# Reshaping a nanobody against 3-dehydroquinate dehydratase

How can one binding surface satisfy both greasy side chains and exposed polar groups? This site on bacterial 3-dehydroquinate dehydratase, an enzyme of the shikimate pathway, mixes phenylalanines, methionines and prolines with arginines and loops rich in glycine and glutamine. A binder must cover the nonpolar surface while replacing the hydrogen bonds that polar groups otherwise make with water.

Target sequence: MAKKQIEPGTKPLICTPLVGTTKELIFEQLQQVLSKRPDVIEWRADFFQDIANTDAVVAIAKQIQALCGDAPLIFTIRSQFEGGQPIALSDAEVIELDAAICKAAAAEYVDCELRNDLQRINKLRQAASQSGTKIIGSFHNFHQTPSRADIVNKLAEAAEKQLDVAKVAVMPQTLEDVLTLLSATLEAKSRLSIPLITMSMGKYGMVSRMIGGVFGTSLTFAVGAQASAPGQVPIEELRTVLQTVENTMGN

Starting nanobody sequence: EVQLVESGGGLVQPGGSLRLSCAASGRINSIGSLGWYRQAPGKGRELVAGINIRNGGTGYADSVKGRFTISRDNAKNTLYLQMNSLRPEDTAVYYCAFQKIIEGFGPLELEFYWGQGTLVTVSS

Predicted complex (target, then binder):
Amino acid sequence: MAKKQIEPGTKPLICTPLVGTTKELIFEQLQQVLSKRPDVIEWRADFFQDIANTDAVVAIAKQIQALCGDAPLIFTIRSQFEGGQPIALSDAEVIELDAAICKAAAAEYVDCELRNDLQRINKLRQAASQSGTKIIGSFHNFHQTPSRADIVNKLAEAAEKQLDVAKVAVMPQTLEDVLTLLSATLEAKSRLSIPLITMSMGKYGMVSRMIGGVFGTSLTFAVGAQASAPGQVPIEELRTVLQTVENTMGN
Amino acid sequence: EVQLVESGGGLVQPGGSLRLSCAASGRINSIGSLGWYRQAPGKGRELVAGINIRNGGTGYADSVKGRFTISRDNAKNTLYLQMNSLRPEDTAVYYCAFQKIIEGFGPLELEFYWGQGTLVTVSS
């Protein structure tokens, strides 16, 4: 079955992450999430207790991928510096694991944080090119929203480093911060040819997850179950909002 | 509600050691992480070290790796930071933090609970 692709457009794809700490919990989550038919699945492997076991990680990624139908899999190890879980792997070891995922073709996308030096990014690009795996160059700030120019520059950095997708997620302290993120997205859309994934997080930023496609985001995130905190949107509700926006804009 | 209280800061000479403690009260669930952050005068708050609540996995900033050790006493619900070979650039207010995972399938969102901080000064 042909996999959906993250491409520039007016209706973003809906992604739902898996955050299970054990193999059993990961697949339990996957079953629940798949019943809601997300467009994209992300495996947040930083939650996995055996992340240092490369063979286990690759095997699980392949099993997830096989169950996802036409939904592509994003393999993500989020560092603790950008809001992920602490893990006993160095940055170089994370890149080696990402490269192993690429070499096994175990995911359609791999997330690579832009904080990695260019040598590490290029090593991952070599592994990804062999299998056709695409790389998402990402940046996360869970504490504040940088200036519009800084956000645009971070998105442009992914393109300059020849990555396939640019991702920026930032935390608003005010509604004006949400406008800053959306404005940066619109500017980057006009300047960059690769797809963008942007979001303003938290309760203030929830609107960016609903309407960000108008400004240029190609992927948005939803929870697979009922939302339990401000700023989370269940898949079904988000799908309805995105469809309403698309219909109203005459697409 | 989670409450975090740091202690153990103080004045120490370069090359010295300190041990910070963070007493946690309230509900610390099995998913998420605890960590130490620091903020030097005029600078942003930066992550120093973290520990995964469920599996005990640890991570360190490059600037402290090999010198600092994070650990947790689950029975006392207390987080520690052993700081050895201290340098003047380690001078900062140190904060204990709980990075709580928002329940559900897709928490790209985190909620942070912070202590009030404890000052560490490294000076001859």

Numbering is sequential along each chain, rather than by an antibody scheme. All structures and binding outcomes here are computed predictions, not measurements. Every substitution is made in the nanobody, and each design is compared with the current lead, initially the starting sequence.

## p.Gly50Val + p.Arg54Leu + p.Gly59Trp

In the binder's CDR2, Gly50 grazes target Gln80 and Pro86, Arg54 rests against target Thr21, and the Gly59 backbone hydrogen-bonds to target Gln80. Predicted binding of this variant is far weaker than that of the current lead. No reliable pose emerges. Replacing closely apposed glycines may cause crowding, but the three effects cannot be separated.

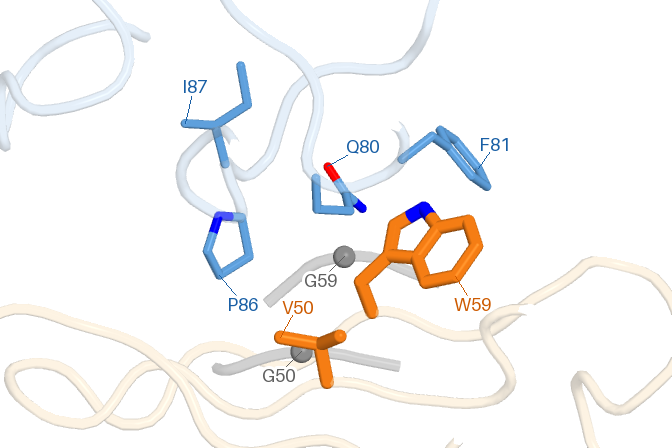
The p.Gly59Trp and p.Gly50Val sites near target Gln80, Phe81 and Pro86, with old side chains gray, new ones orange and target residues blue. In every panel, a dashed line is a polar contact in that particular model; the text counts only contacts that most of the models share.

## p.Ser33Tyr + p.Gly59Gln + p.Leu108Met

Binder Ser33, in CDR1, touches target Pro86, Gly59 bonds to target Gln80, and Leu108, in CDR3, contacts target Met199 and Phe221. These substitutions greatly weaken predicted binding. The complex cannot be placed with confidence. Leucine to methionine is conservative, so the enlargements near the target's Gln80–Pro86 loop are the likelier, though unproven, cause.

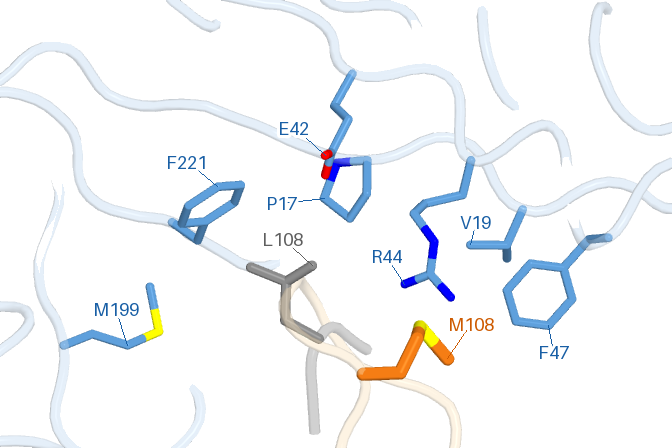
The p.Leu108Met site among target Val19, Phe47, Met199 and Phe221.

## p.Gly50Leu + p.Phe105Tyr + p.Phe112Ile

Alongside Gly50, at the target's Gln80 loop, this design changes two CDR3 rings: Phe105, against target Gln29, and Phe112, against target His143. The variant behaves in the model as a severely compromised binder. Without a credible pose, no single substitution can be blamed, although Gly50 has again gained bulk.

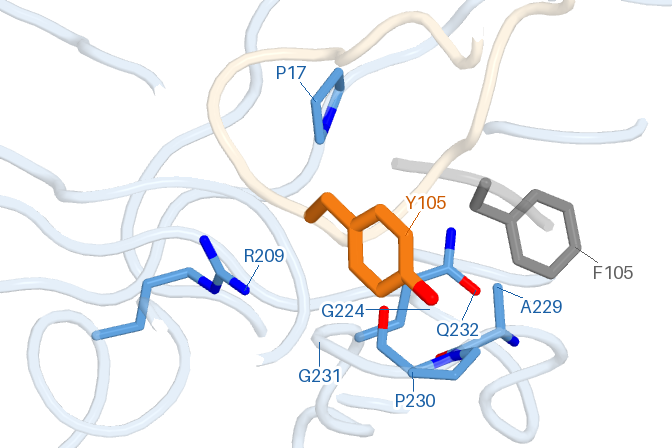
The p.Phe105Tyr site, overlaid on the earlier pose, near target Arg209, Pro230 and Gly231.

## p.Ser33Glu + p.Asn52Leu + p.Gly59Thr

Binder Ser33 meets target Pro86, while Asn52 and the Gly59 backbone, in CDR2, hydrogen-bond to target Gln85 and Gln80, respectively. The predicted verdict is binding much weakened relative to the current lead. No dependable pose results. Leucine cannot reproduce asparagine's side-chain hydrogen bond, and glutamate may be costly to bury, but neither is tested alone.

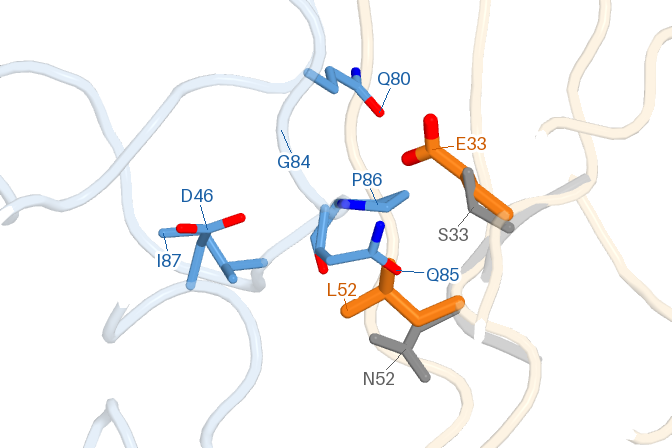
The p.Asn52Leu and p.Ser33Glu sites, overlaid on the earlier pose, near target Gln85 and Pro86.

## p.Gly57Ala + p.Gly59Asp + p.Ile101Phe

In CDR2, Gly57 skims target Pro86 and Gly59 bonds to target Gln80; in CDR3, Ile101 lies against target Phe47. The substitutions leave the nanobody a stronger predicted binder, and this design becomes the current lead.

Binder Ala57 reaches target Ile87, Asp59 keeps the backbone bond while nestling against Gln80, and Phe101 retains Phe47. Binder Asn52 gains a bond to the target's Pro86 backbone, while binder Glu103 loses one to target Gln232. Fuller packing plausibly helps, though the credit cannot be divided.

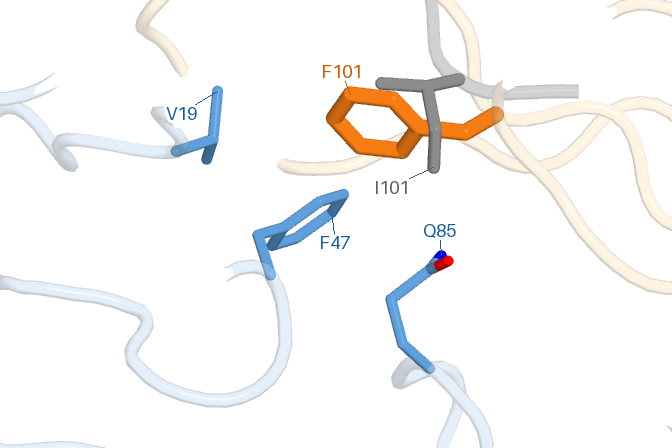
The p.Ile101Phe site beside target Val19, Phe47 and Gln85.

## p.Leu110Ile

Leu110, in CDR3, sits against target Gly83 and Phe142. Should the binder carry isoleucine here, its predicted affinity holds about steady, and the current lead stays. Ile110 keeps both partners, while binder Phe101 picks up target Gly83 and binder Leu108 picks up target Val19. The patch apparently accepts either branching pattern.

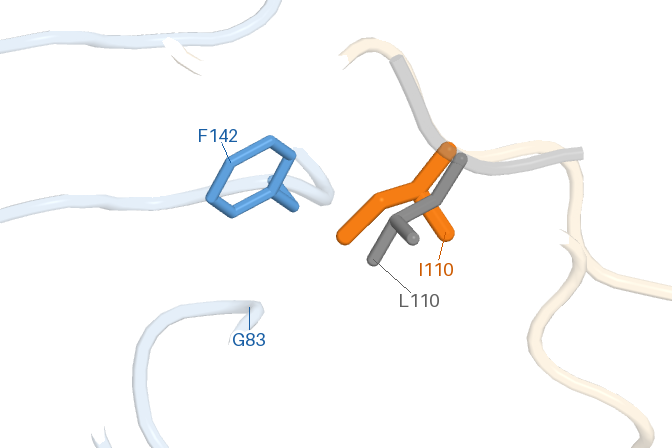
The p.Leu110Ile site against target Gly83 and Phe142.

## p.Gly50His

Binder Gly50 lies in glancing contact with target Gln80 and Pro86. With histidine here, predicted binding is far weaker than that of the current lead. No reliable pose remains. This isolated substitution suggests that the target loop approaches too closely to admit a bulky side chain, consistent with the valine and leucine designs.

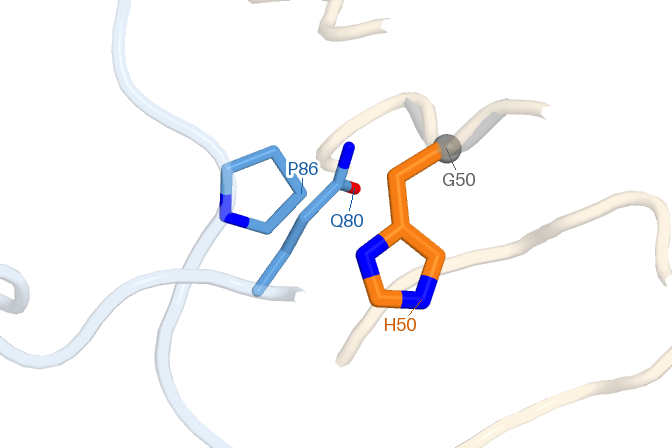
The p.Gly50His site, overlaid on the earlier pose, beside target Gln80 and Pro86.

## p.Gln99Arg

Gln99, at the base of CDR3, hydrogen-bonds to target Gln85 in the starting design but has no stable partner in the current lead. Arginine here strengthens predicted binding and is carried forward.

Arg99 hydrogen-bonds to the backbone of target Gln80 and Gly84, probably because its long side chain brings several donors within reach of the carbonyls. Binder Asp59 and Ala61 gain contact with target Pro86 and Phe81, respectively. There are apparent costs: binder Asp62 approaches the like-charged target Asp91, Asn52 loses its bond to target Pro86, and Phe105 leaves target Gln32.

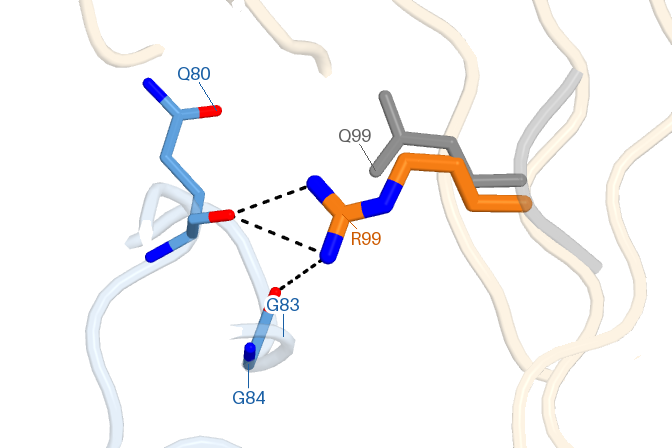
The p.Gln99Arg site near target Gln80, Gly83 and Gly84.

## p.Asp59Asn + p.Gly104Ala + p.Phe105Tyr

Binder Asp59 contacts target Gln80 and Pro86. In CDR3, Gly104 has no persistent partner and Phe105 touches target Gln29. The variant behaves as an improved binder in the prediction and becomes the current lead.

Asn59 keeps the old contacts and adds hydrogen bonds to target Gln80 and the backbone of Ile87 and Leu89; unlike a carboxylate, its amide can donate as well as accept. Ala104 brushes target Pro230 and Gln232. Tyr105 lies against target Gly202, Lys203 and Gly231, pairing backbone to backbone with Gly231. Binder Arg54 gains a bond to target Thr21, Glu103 reaches target Val223, and Pro107 meets target Phe221 as Leu108 leaves it and Met199.

No substitution is isolated here. Tyr105 also appears in the much weaker Leu50 design, so its companions evidently matter.

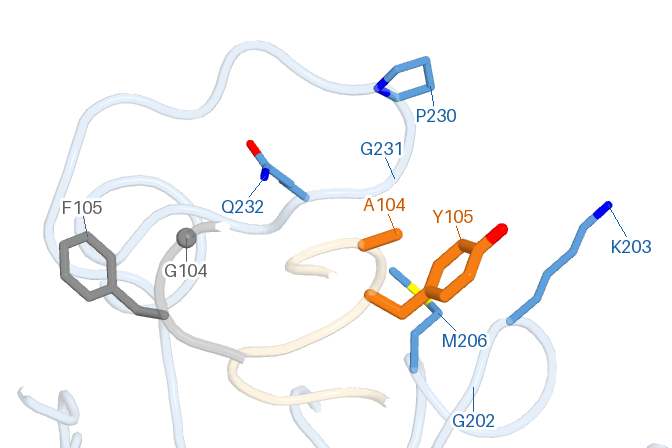
The p.Phe105Tyr and p.Gly104Ala sites, with the old binder overlaid on the new pose, near target Gly202, Lys203 and Gly231.

## p.Tyr105Leu

Binder Tyr105 covers target Gly202, Lys203 and Gly231. With leucine, the predicted call is weakened binding relative to the current lead. Leu105 instead contacts target Gln29 and Ala225, the Gly231 bond is gone, and the binder's Arg54 bond and Glu103 packing are lost. Since phenylalanine also sits by Gln29, tyrosine may help seat CDR3 against the glycine-rich surface.

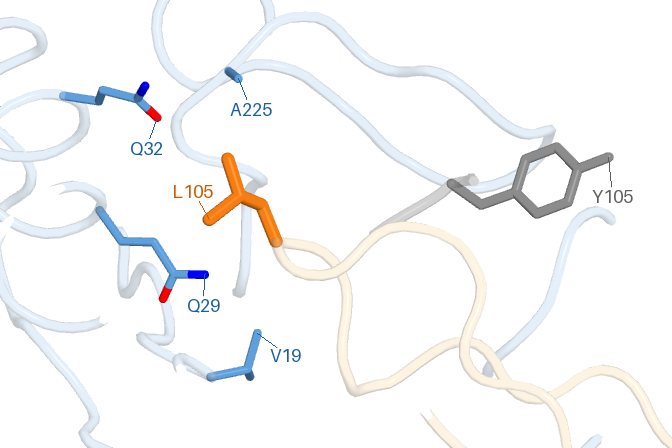
The p.Tyr105Leu site, with the old binder overlaid on the new pose, near target Gln29, Gln32 and Ala225.

## p.Ser33Asn + p.Asn59Tyr + p.Glu109Lys

Binder Ser33 touches target Pro86, and Asn59 bonds to target Gln80, Ile87 and Leu89. Glu109, in CDR3, contacts target Met201, bonds to the Gly202 backbone and forms a salt bridge with Arg209. These substitutions leave a far weaker predicted binder. No trustworthy pose is found. Charge reversal beside Arg209 and loss of the Asn59 amide are both plausible causes.

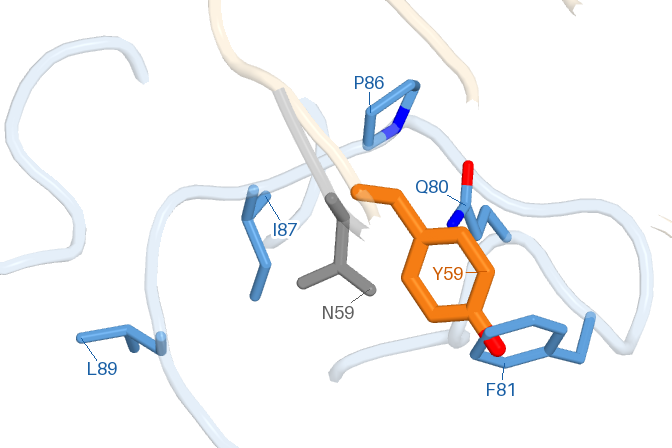
The p.Asn59Tyr site, overlaid on the earlier pose, near target Gln80, Ile87 and Leu89.

## p.Asn52His + p.Gly106Trp + p.Leu110Tyr

Binder Asn52 now only skims target Gln85 and Pro86. In CDR3, Gly106 grazes target Arg209, and Leu110 meets target Gly83 and Phe142. Should the binder carry all three rings, its predicted affinity falls steeply. The pose becomes uncertain. Crowding or loss of glycine's flexibility could be responsible.

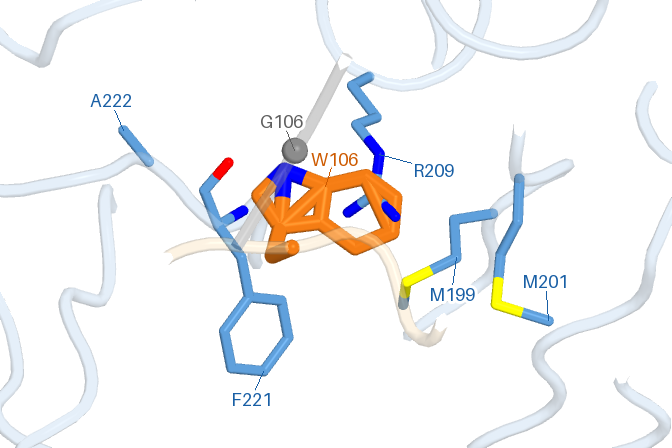
The p.Gly106Trp site, overlaid on the earlier pose, near target Met201, Arg209 and Phe221.

## p.Pro107Gly

Pro107, in CDR3, nestles against target Pro17, Phe221, Ala222 and Val223. The glycine variant's predicted binding is on par with that of the current lead, which is retained. Gly107 merely brushes target Arg209 and Val223, and binder Leu108 loses target Pro17, Val19 and Arg44, although Phe101 gains target Gly83. The contacts do not explain why so much lost packing costs so little.

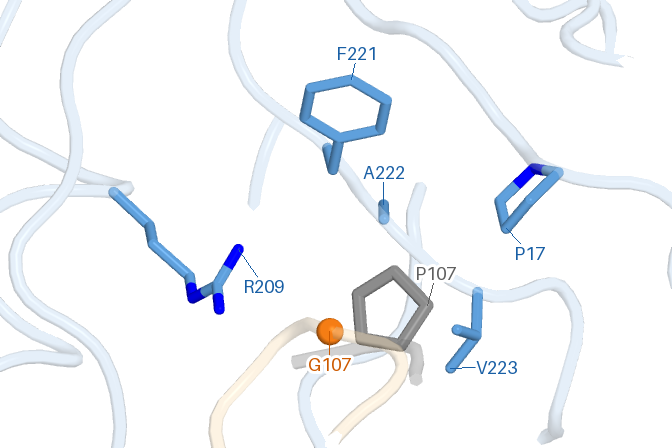
The p.Pro107Gly site near target Pro17, Phe221, Ala222 and Val223.

## p.Phe112Tyr

Binder Phe112 leans on target Phe142 and His143. Adding a hydroxyl weakens predicted binding. Tyr112 keeps only His143. Binder Phe101 gains target Gly83, but Glu103 loses target Val223 and Tyr105 loses its backbone bond to target Gly231. The hydroxyl may displace the ring and shift the rest of CDR3.

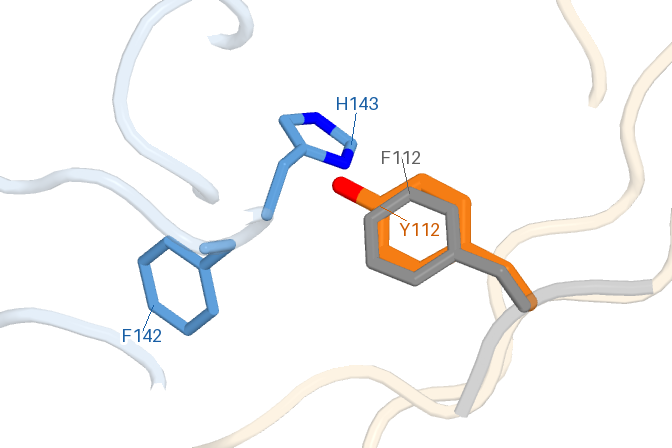
The p.Phe112Tyr site beside target Phe142 and His143.

## p.Gly50Asp + p.Asn59Gln + p.Phe112Pro

The binder's Gly50 backbone now hydrogen-bonds to target Gln80, Asn59 engages the same loop, and Phe112 contacts target Phe142 and His143. The variant behaves computationally as a badly compromised binder. It has no convincing pose. Crowding at position 50, an overlong amide at 59 and loss of the ring at 112 could each contribute.

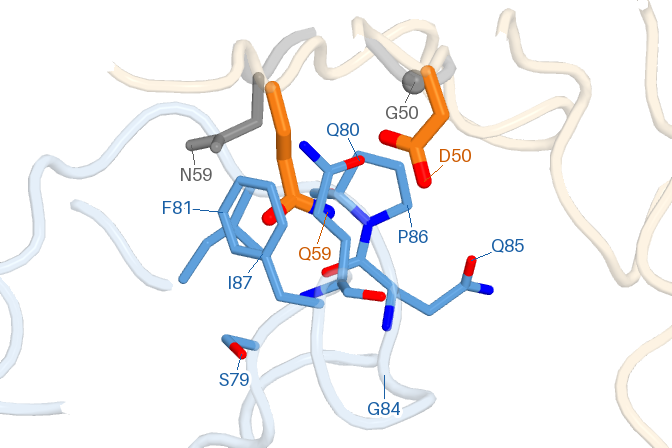
The p.Asn59Gln and p.Gly50Asp sites, overlaid on the earlier pose, near target Gln80, Pro86 and Ile87.

## p.Ser33Gly + p.Arg99Lys + p.Glu109Tyr

Binder Ser33 touches target Pro86, Arg99 bridges the backbone of target Gln80 and Gly84, and Glu109 pairs with target Arg209. The prediction is binding sharply weakened relative to the current lead.

The pose shifts. Gly33 has no lasting contact, Lys99 bonds only to Gly84, and Tyr109 touches target Gly202 without a salt bridge. Binder Gly50 and Asn59 lose bonds to target Gln80 and Leu89, respectively. New contacts, including binder Tyr37 with target His143, apparently cannot compensate for these combined losses.

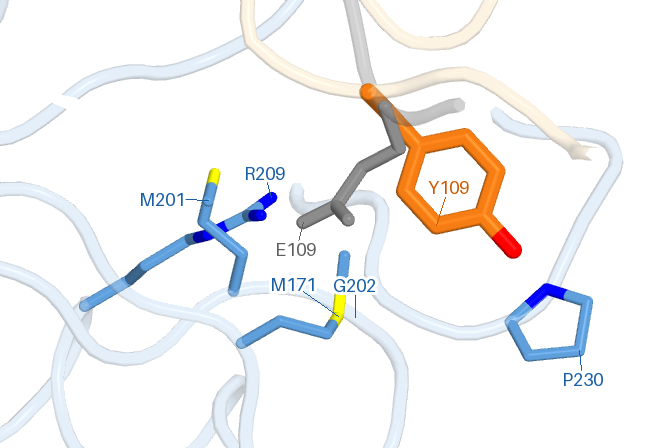
The p.Glu109Tyr site near target Met201, Gly202 and Arg209.

## What this target wants from a binder

The best design carries p.Gly57Ala + p.Gly59Asn + p.Gln99Arg + p.Ile101Phe + p.Gly104Ala + p.Phe105Tyr. It is predicted to bind far better than the start, with a confidently modelled interface.

Final sequence: EVQLVESGGGLVQPGGSLRLSCAASGRINSIGSLGWYRQAPGKGRELVAGINIRNGATNYADSVKGRFTISRDNAKNTLYLQMNSLRPEDTAVYYCAFRKFIEAYGPLELEFYWGQGTLVTVSS

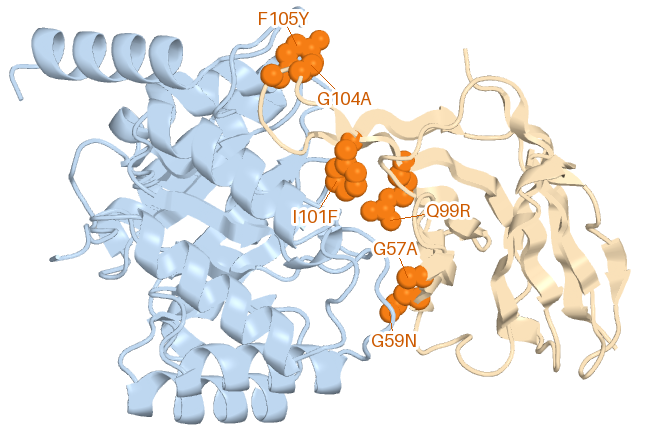
The final complex, with the target pale blue, the binder pale orange and side chains that differ from the start as orange spheres.

Along the target's Gln80–Leu89 loop, the predictions favor close approach and hydrogen bonds to the backbone: glycine at binder position 50, a short amide at 59 and arginine at 99. Single substitutions support Gly50 and Arg99, whereas the case for Asn59, and for keeping Ser33, rests on combined changes.

Elsewhere in CDR3, they favor tyrosine over leucine at 105, against target Gly202, Lys203 and Gly231, and phenylalanine over tyrosine at 112, beside target Phe142 and His143. Position 110 accepts leucine or isoleucine, and 107 tolerates glycine. Binder Phe101 and Leu108 cover target Phe47, and Glu109 complements target Arg209, although none is tested alone.

The predictions argue against bulk at binder position 50 and, less directly, against large rings at 59 or loss of the negative charge at 109.